Side-chain substitutions in a minibinder against ZapA

The target, cell division protein ZapA from Gammaproteobacteria: MSSETVFVKILDKDYQVACPAGEKYALTEAARNLDERMRAIRNHGSVIGLERIAVMAALNLSHELLLASGRGGAPNISDSALTRLNEKLEQALNKLS

The starting design, a 67-residue minibinder: SIIIILRMLILIIDELIKEVEEELEKAEEDPEAKEEAKKERKEMLEERLSILKEAKSILEEVVEKNE

Predicted structure:
């Protein structure tokens, strides 16, 4: 019935997220996962700036969804929507460089 | 799951959009900056804003179709 506010830390910034009852641990785990992904992008690719890191993280996640969709295990996301997402994010990333 | 991760990324991008919008407002209102410098900064901020908004919109579409 009630929801909670959860604070998560990603790249040393705090975010306040509304959390439905029973989802606190899933949300906390997802935040940890996203933080790891973004730190890997920053450290491995020598990427500076949260904007570029965020766009790259979006591209990587979109690509993972596309691969999972090809295996038939992904949620109802069409391959064409994911392909359009990847194209737009790559264009955005090139513009940020 | 990956959808929850995407929702958090959308939240991060939304905060970045707000930051760029605030910088754009400051650049438009700075009475001491030269007009050429204002134009260059405004164009840069508008390009960043456009990129972030497009990324957010696309991610929201993916999340919505999976709910």
């Amino acid at each position: 019935m009630s929801s909670e506010t959860v604070f998560v830390k990603i790249l040393d910034k705090d975010y306040q997220v509304a959390c439905p009852a029973g989802e606190k641990y899933a949300l906390t785990e997802a935040a940890r996962n996203l933080d790891e992904r973004m730190r890997a992008i920053r450290n491995h690719g020598s990427v500076i700036g949260l904007e570029r890191i965020a766009v790259m993280a979006a591209l990587n996640l979109s690509h993972e969804l596309l691969l999972a969709s090809g295996r038939g295990g992904a949620p109802n996301i069409s391959d064409s929507a994911l392909t359009r997402l990847n194209e737009k994010l790559e264009q955005a990333l090139n513009k940020l460089s | 799951s990956i959808i929850i991760i995407l929702r958090m990324l959308i939240l991060i991008i939304d905060e970045l959009i707000k930051e760029v919008e605030e910088e754009l407002e400051k650049a438009e209102e700075d009475p001491e900056a030269k007009e050429e410098a204002k134009k260059e900064r405004k164009e840069m901020l508008e390009e960043r804003l456009s990129i972030l908004k497009e990324a957010k919109s696309i991610l929201e579409e993916v999340v919505e179709k999976n709910e």

The binder starts with two helices against a largely helical site. Its first helix meets a hydrophobic surface including ZapA's Leu34, Ala54, Ala58 and Leu61, bordered by the strand residues Ile10, Tyr15 and Val17. Its second runs along ZapA's Leu85, Ala92 and Leu96, near the charged Arg84, Lys88 and Lys95. All structures and binding effects described here come from calculation rather than experiment. Each variant is compared with the baseline, the best design up to that point, and substitutions always refer to the binder.

1. Glu19→Ala + Val62→Met gives a predicted gain. Ala19 gives up a salt bridge to target Lys13, while Met62 trades valine's contact with target Ile77 for ZapA's Ser62, Leu85 and Leu89. The longer, flexible side chain probably fills hydrophobic space that valine cannot reach, though the substitutions are not tested separately. Both enter the baseline.

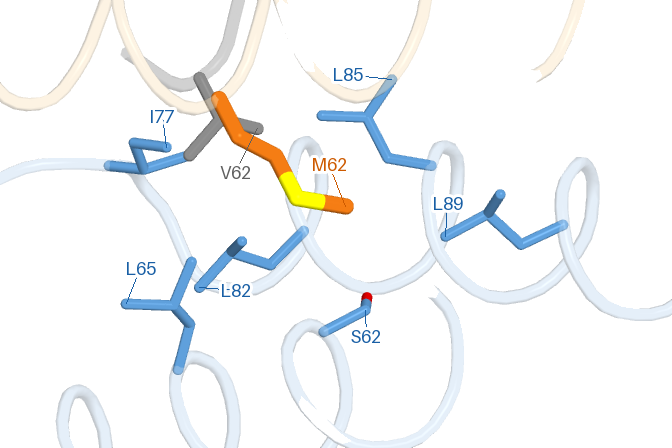
Val62→Met near target Ser62, Ile77, Leu85 and Leu89, with the old side chain gray, the new one orange and target residues blue. Throughout, dashed lines are the polar contacts of just the one model drawn; a bond that most other predictions lack is treated as absent in the text.

2. Glu47→Asp + Glu54→Ala scores far below the baseline. Both glutamates only graze target Lys95; afterwards Asp47 forms a salt bridge with it and Ala54 has no lasting contact. These contacts do not explain so large a loss, and the pair is discarded.

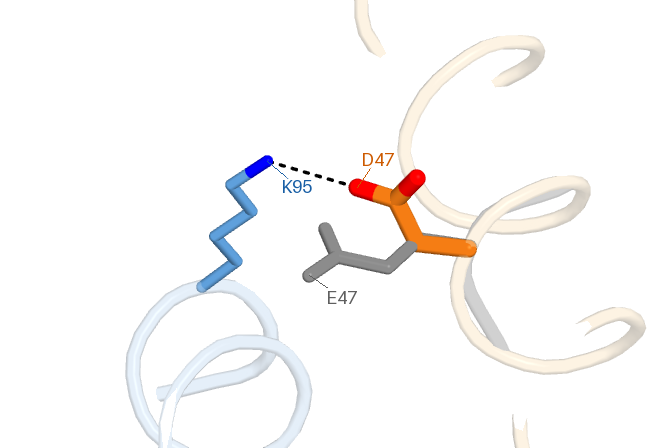
Glu47→Asp beside target Lys95, with the old binder superimposed on the new pose.

3. With Glu15→Ile + Leu52→Tyr + Glu67→Gln, predicted affinity is higher. Position 15, previously against target Tyr15 alone, now also meets ZapA's Ile10 and Leu50, a greasy setting suited to isoleucine. Tyr52 keeps leucine's contact with target Glu51, adds a hydrogen bond to it and reaches ZapA's Val55 and Ala92. Position 67 stays off the interface. The pose also shifts, moving binder Ile5 from target Leu34 toward Leu65, so credit is hard to assign. All three are carried forward.

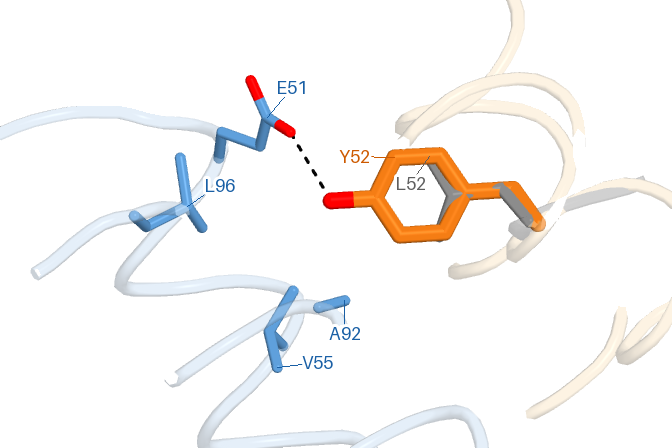
Leu52→Tyr among target Glu51, Val55, Ala92 and Leu96, with the old binder superimposed on the new pose.

4. Lys18→Val + Glu47→Gln leaves predicted affinity about level. Val18 loses lysine's contact with target Tyr15, and Gln47 replaces a salt bridge to target Lys95 with a hydrogen bond. Neither that contact nor the charge pairing seems essential. The baseline stays.

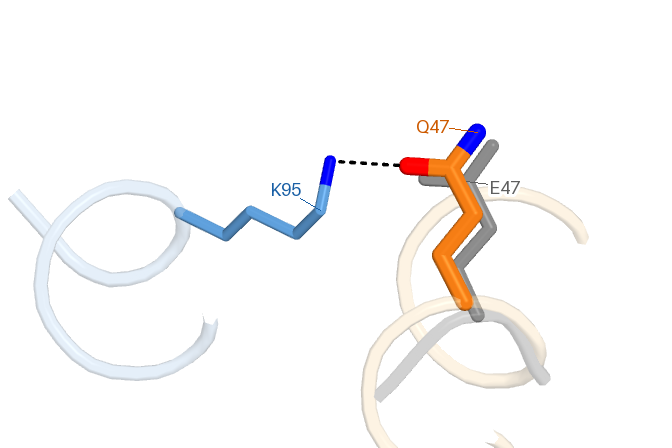
Glu47→Gln next to target Lys95.

5. The calculation disfavors Leu11→His + Lys65→Glu. Leu11 nestles among ZapA's Val17, Leu27, Ala30, Ala31 and Leu34, whereas the more polar histidine touches only ZapA's Tyr15 and Val17. Glu65 also loses the backbone hydrogen bond to target Asn76. Poorer filling of the hydrophobic pocket is a plausible cause, and neither substitution is kept.

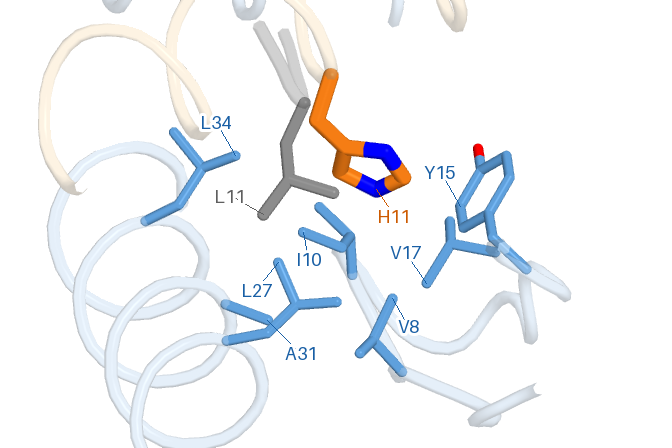
Leu11→His among target Tyr15, Val17, Leu27, Ala31 and Leu34.

6. Leu11→Ile + Arg48→Glu scores about even with the baseline. Isoleucine retains ZapA's Leu27, Ala31 and Leu34, apparently enough of the pocket. Glu48 puts a like charge beside target Glu51 where arginine made a salt bridge, and binder Tyr52 loses its hydrogen bond there. The contacts do not show why this costs so little. The pair is not adopted.

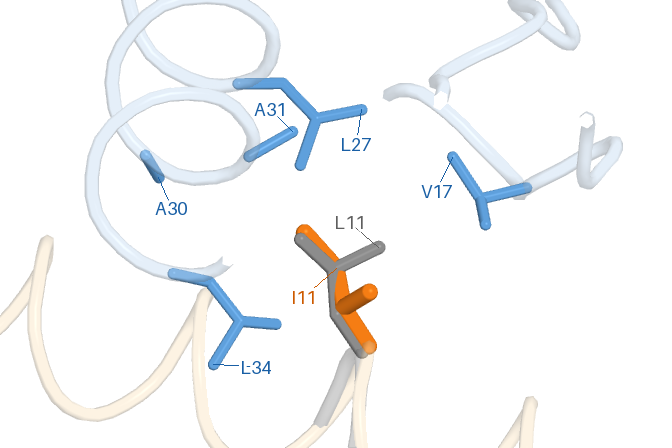
Leu11→Ile among target Val17, Leu27, Ala30, Ala31 and Leu34.

7. Leu11→Ser + Ile12→Gln + Ile15→Leu brings a large predicted loss. The complex cannot be modelled reliably, so the new contacts are unknown. In the baseline, Ile12 sits against ZapA's Leu34, Ala54, Ala57 and Ala58, between the patches held by binder Leu11 and Ile15. Making positions 11 and 12 polar probably strips the center of the hydrophobic face. All three are dropped.

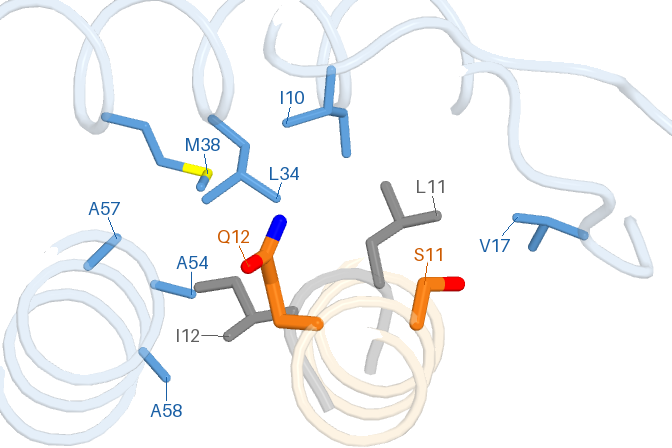
Ile12→Gln and Leu11→Ser with target Val17, Leu34, Ala54, Ala57 and Ala58.

8. Predicted affinity is lower for Ile2→Arg + Ile58→Gln + Met62→Leu. Arg2 keeps target Leu65 but exchanges Ala68 and Ala74 for Ile77. Gln58 swaps nonpolar contact with ZapA's Ala81, Arg84 and Leu85 for a hydrogen bond to the Ala81 backbone. Leu62 retains only target Ala81, whereas methionine here also reaches Ile77 and Leu82. Thinner packing along the second helix may be responsible, and the baseline holds.

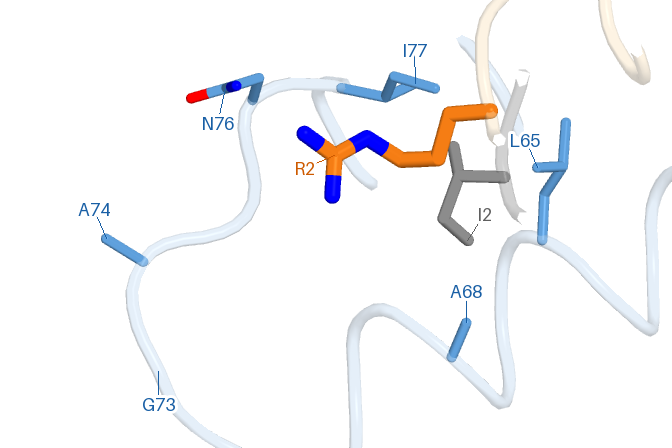
Ile2→Arg near target Leu65, Ala68, Ala74 and Ile77.

9. Ile2→Arg + Leu6→Tyr makes no clear predicted difference. Both positions still touch target Leu65, although Arg2 lets go of ZapA's Ala68 and Ala74. Since arginine is tolerated here, the loss in variant 8 more likely comes from positions 58 and 62. Neither substitution is retained.

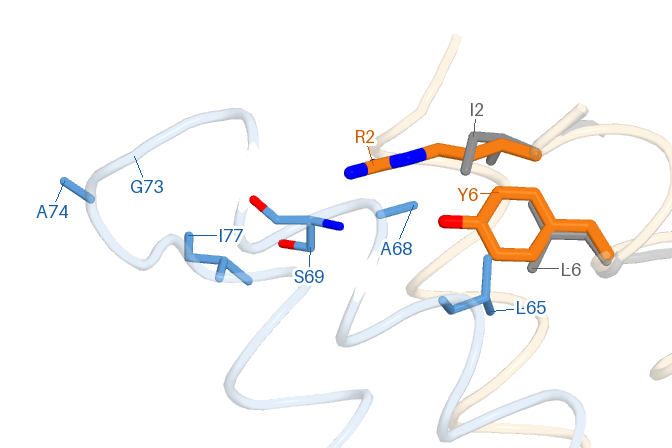
Ile2→Arg and Leu6→Tyr near target Leu65, Ala68 and Ala74.

10. Leu11→Arg + Ala55→Gly scores below the baseline. Of leucine's pocket, arginine keeps only target Leu34, while picking up target Ile10. Position 55 just brushes target Leu85 either way. A charge is poorly suited to a nonpolar pocket, but glycine can also destabilize a helix, so either could contribute. The variant is set aside.

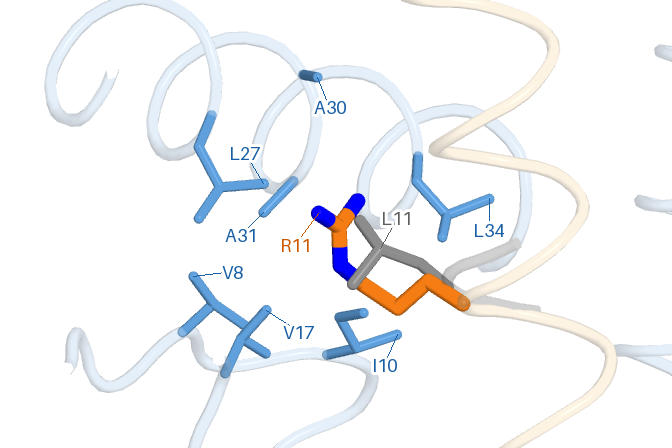
Leu11→Arg among target Ile10, Val17, Leu27 and Leu34.

11. For Arg7→His + Met8→Arg, predicted affinity is essentially unchanged. His7 loses the salt bridge to target Glu23. Arg8 keeps methionine's contacts with ZapA's Ala30, Asn33 and Leu61, loses Leu34 and brings a like charge near Arg37. Its long aliphatic stem may stand in for methionine. The baseline remains.

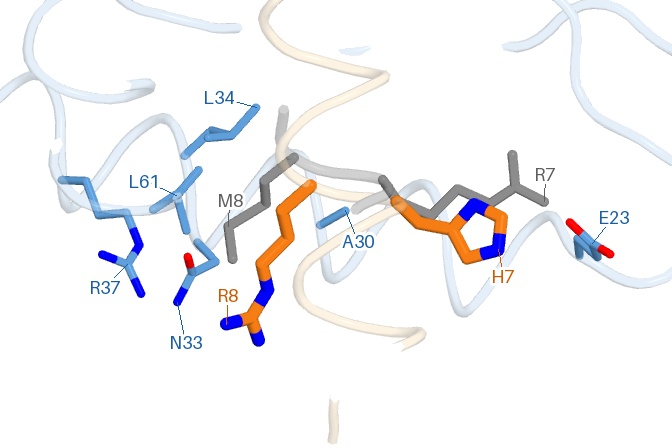
Met8→Arg and Arg7→His near target Glu23, Ala30, Asn33, Arg37 and Leu61.

12. Leu9→Met + Ile15→Glu is strongly disfavored by the calculation. Met9 keeps ZapA's Ala58 and Leu61 and adds Leu34, but Glu15 retreats from ZapA's Ile10 and Leu50, touching only Tyr15. The pose shifts, and binder Leu11 loses target Leu27. Because this reverses a substitution from variant 3, the two results together suggest that position 15 should be hydrophobic. The pair is rejected.

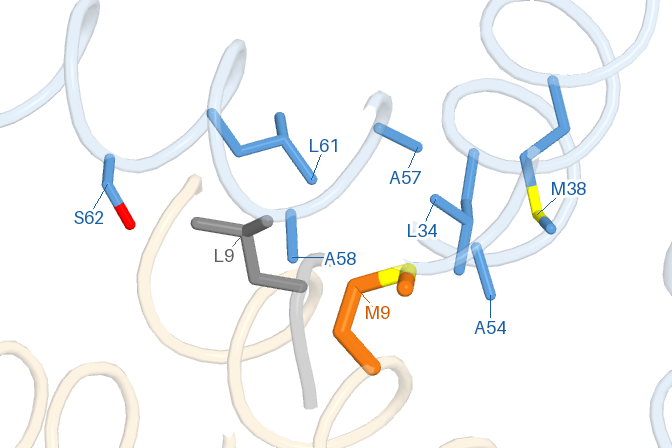
Leu9→Met among target Leu34, Ala58 and Leu61.

13. Ile5→Gln + Ile58→Val comes out roughly level with the baseline. Gln5 keeps target Leu65 but loses Leu61 and Glu64, and Val58 keeps target Ala81 but loses Arg84 and Leu85. Position 5 seems to accept a polar residue, and position 58 a smaller nonpolar one. Nothing is carried forward.

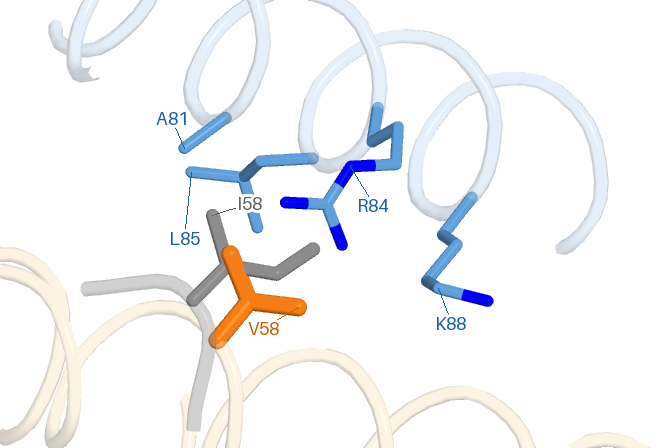
Ile58→Val beside target Ala81, Arg84, Leu85 and Lys88.

14. Predicted affinity is much lower with Met8→Tyr + Ile58→Glu + Met62→Asn. Tyr8 hydrogen-bonds to target Asn33 but loses Leu34 and Arg37. Glu58 forms salt bridges with ZapA's Arg84 and Lys88 in place of nonpolar packing, and Asn62 touches only target Ile77. As in variant 8, new polar bonds seem not to repay the lost hydrophobic contact, so the baseline stands.

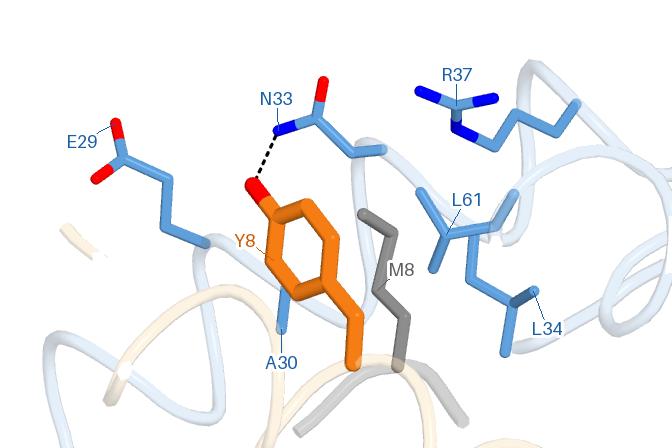
Met8→Tyr among target Ala30, Asn33, Leu34, Arg37 and Leu61.

15. Ile13→Ala + Ala55→Ile is favored by the calculation. Ala13 gives up only a glancing contact with target Leu89. Where Ala55 hardly reached target Leu85, isoleucine lies against ZapA's Lys88 and Leu89. The larger side chain plausibly fills a gap between the helices, although trimming position 13 may help too. Both join the baseline.

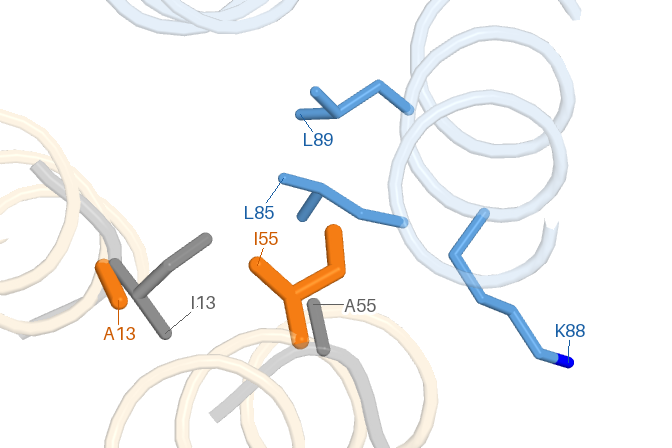
Ala55→Ile and Ile13→Ala near target Leu85, Lys88 and Leu89.

16. Met8→Leu + Tyr52→Ile produces a predicted loss. Leu8 keeps ZapA's Ala30 and Leu61 but not Asn33, Leu34 or Arg37. Ile52 makes no lasting contact, whereas tyrosine touches target Ala92 and hydrogen-bonds to target Glu51. That bond was dispensable in variant 6, so reduced reach at either position is the likelier explanation. Neither is kept.

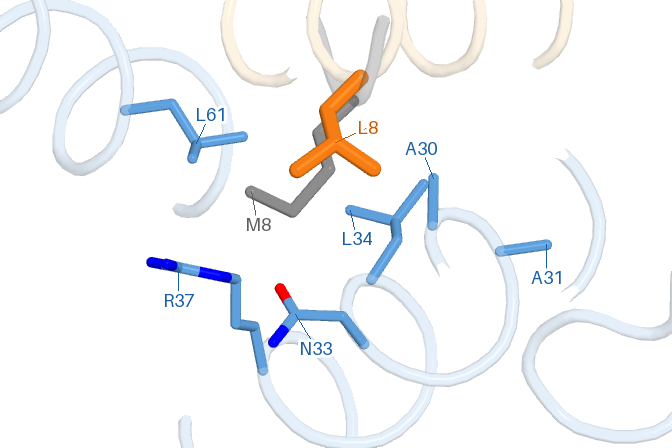
Met8→Leu among target Ala30, Asn33, Leu34, Arg37 and Leu61.

The best design overall is variant 15, which carries Ile13→Ala + Glu15→Ile + Glu19→Ala + Leu52→Tyr + Ala55→Ile + Val62→Met + Glu67→Gln. It scores far above the start, and its interface is modelled with confidence.

Its sequence: SIIIILRMLILIADILIKAVEEELEKAEEDPEAKEEAKKERKEMLEERLSIYKEIKSILEEMVEKNQ

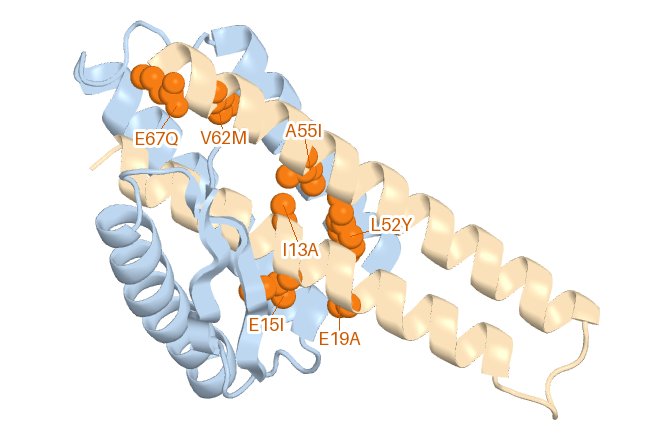
The whole final complex, with ZapA pale blue, the binder pale orange and side chains that differ from the start as orange spheres.

The predictions favor a continuous hydrophobic face on both binder helices, though every inference rests on combined substitutions. On the first helix, that means leucine or isoleucine at 11 for ZapA's Leu27, Ala31 and Leu34, isoleucine at 12 against its alanine-rich surface, and isoleucine at 15 for its Ile10, Tyr15 and Leu50. A long side chain seems to suit position 8. On the second helix, they favor tyrosine at 52 beside target Glu51, isoleucine at 55 against target Leu89, isoleucine or valine at 58, and methionine at 62 reaching toward ZapA's Ile77, Leu82 and Leu85.

Binder positions 2, 5, 6, 7, 18 and 48 appear more forgiving. The calculations argue against polar or charged residues at 11, 12, 15, 58 and 62, even where these offer a new hydrogen bond or salt bridge, and against combining Asp47 with Ala54.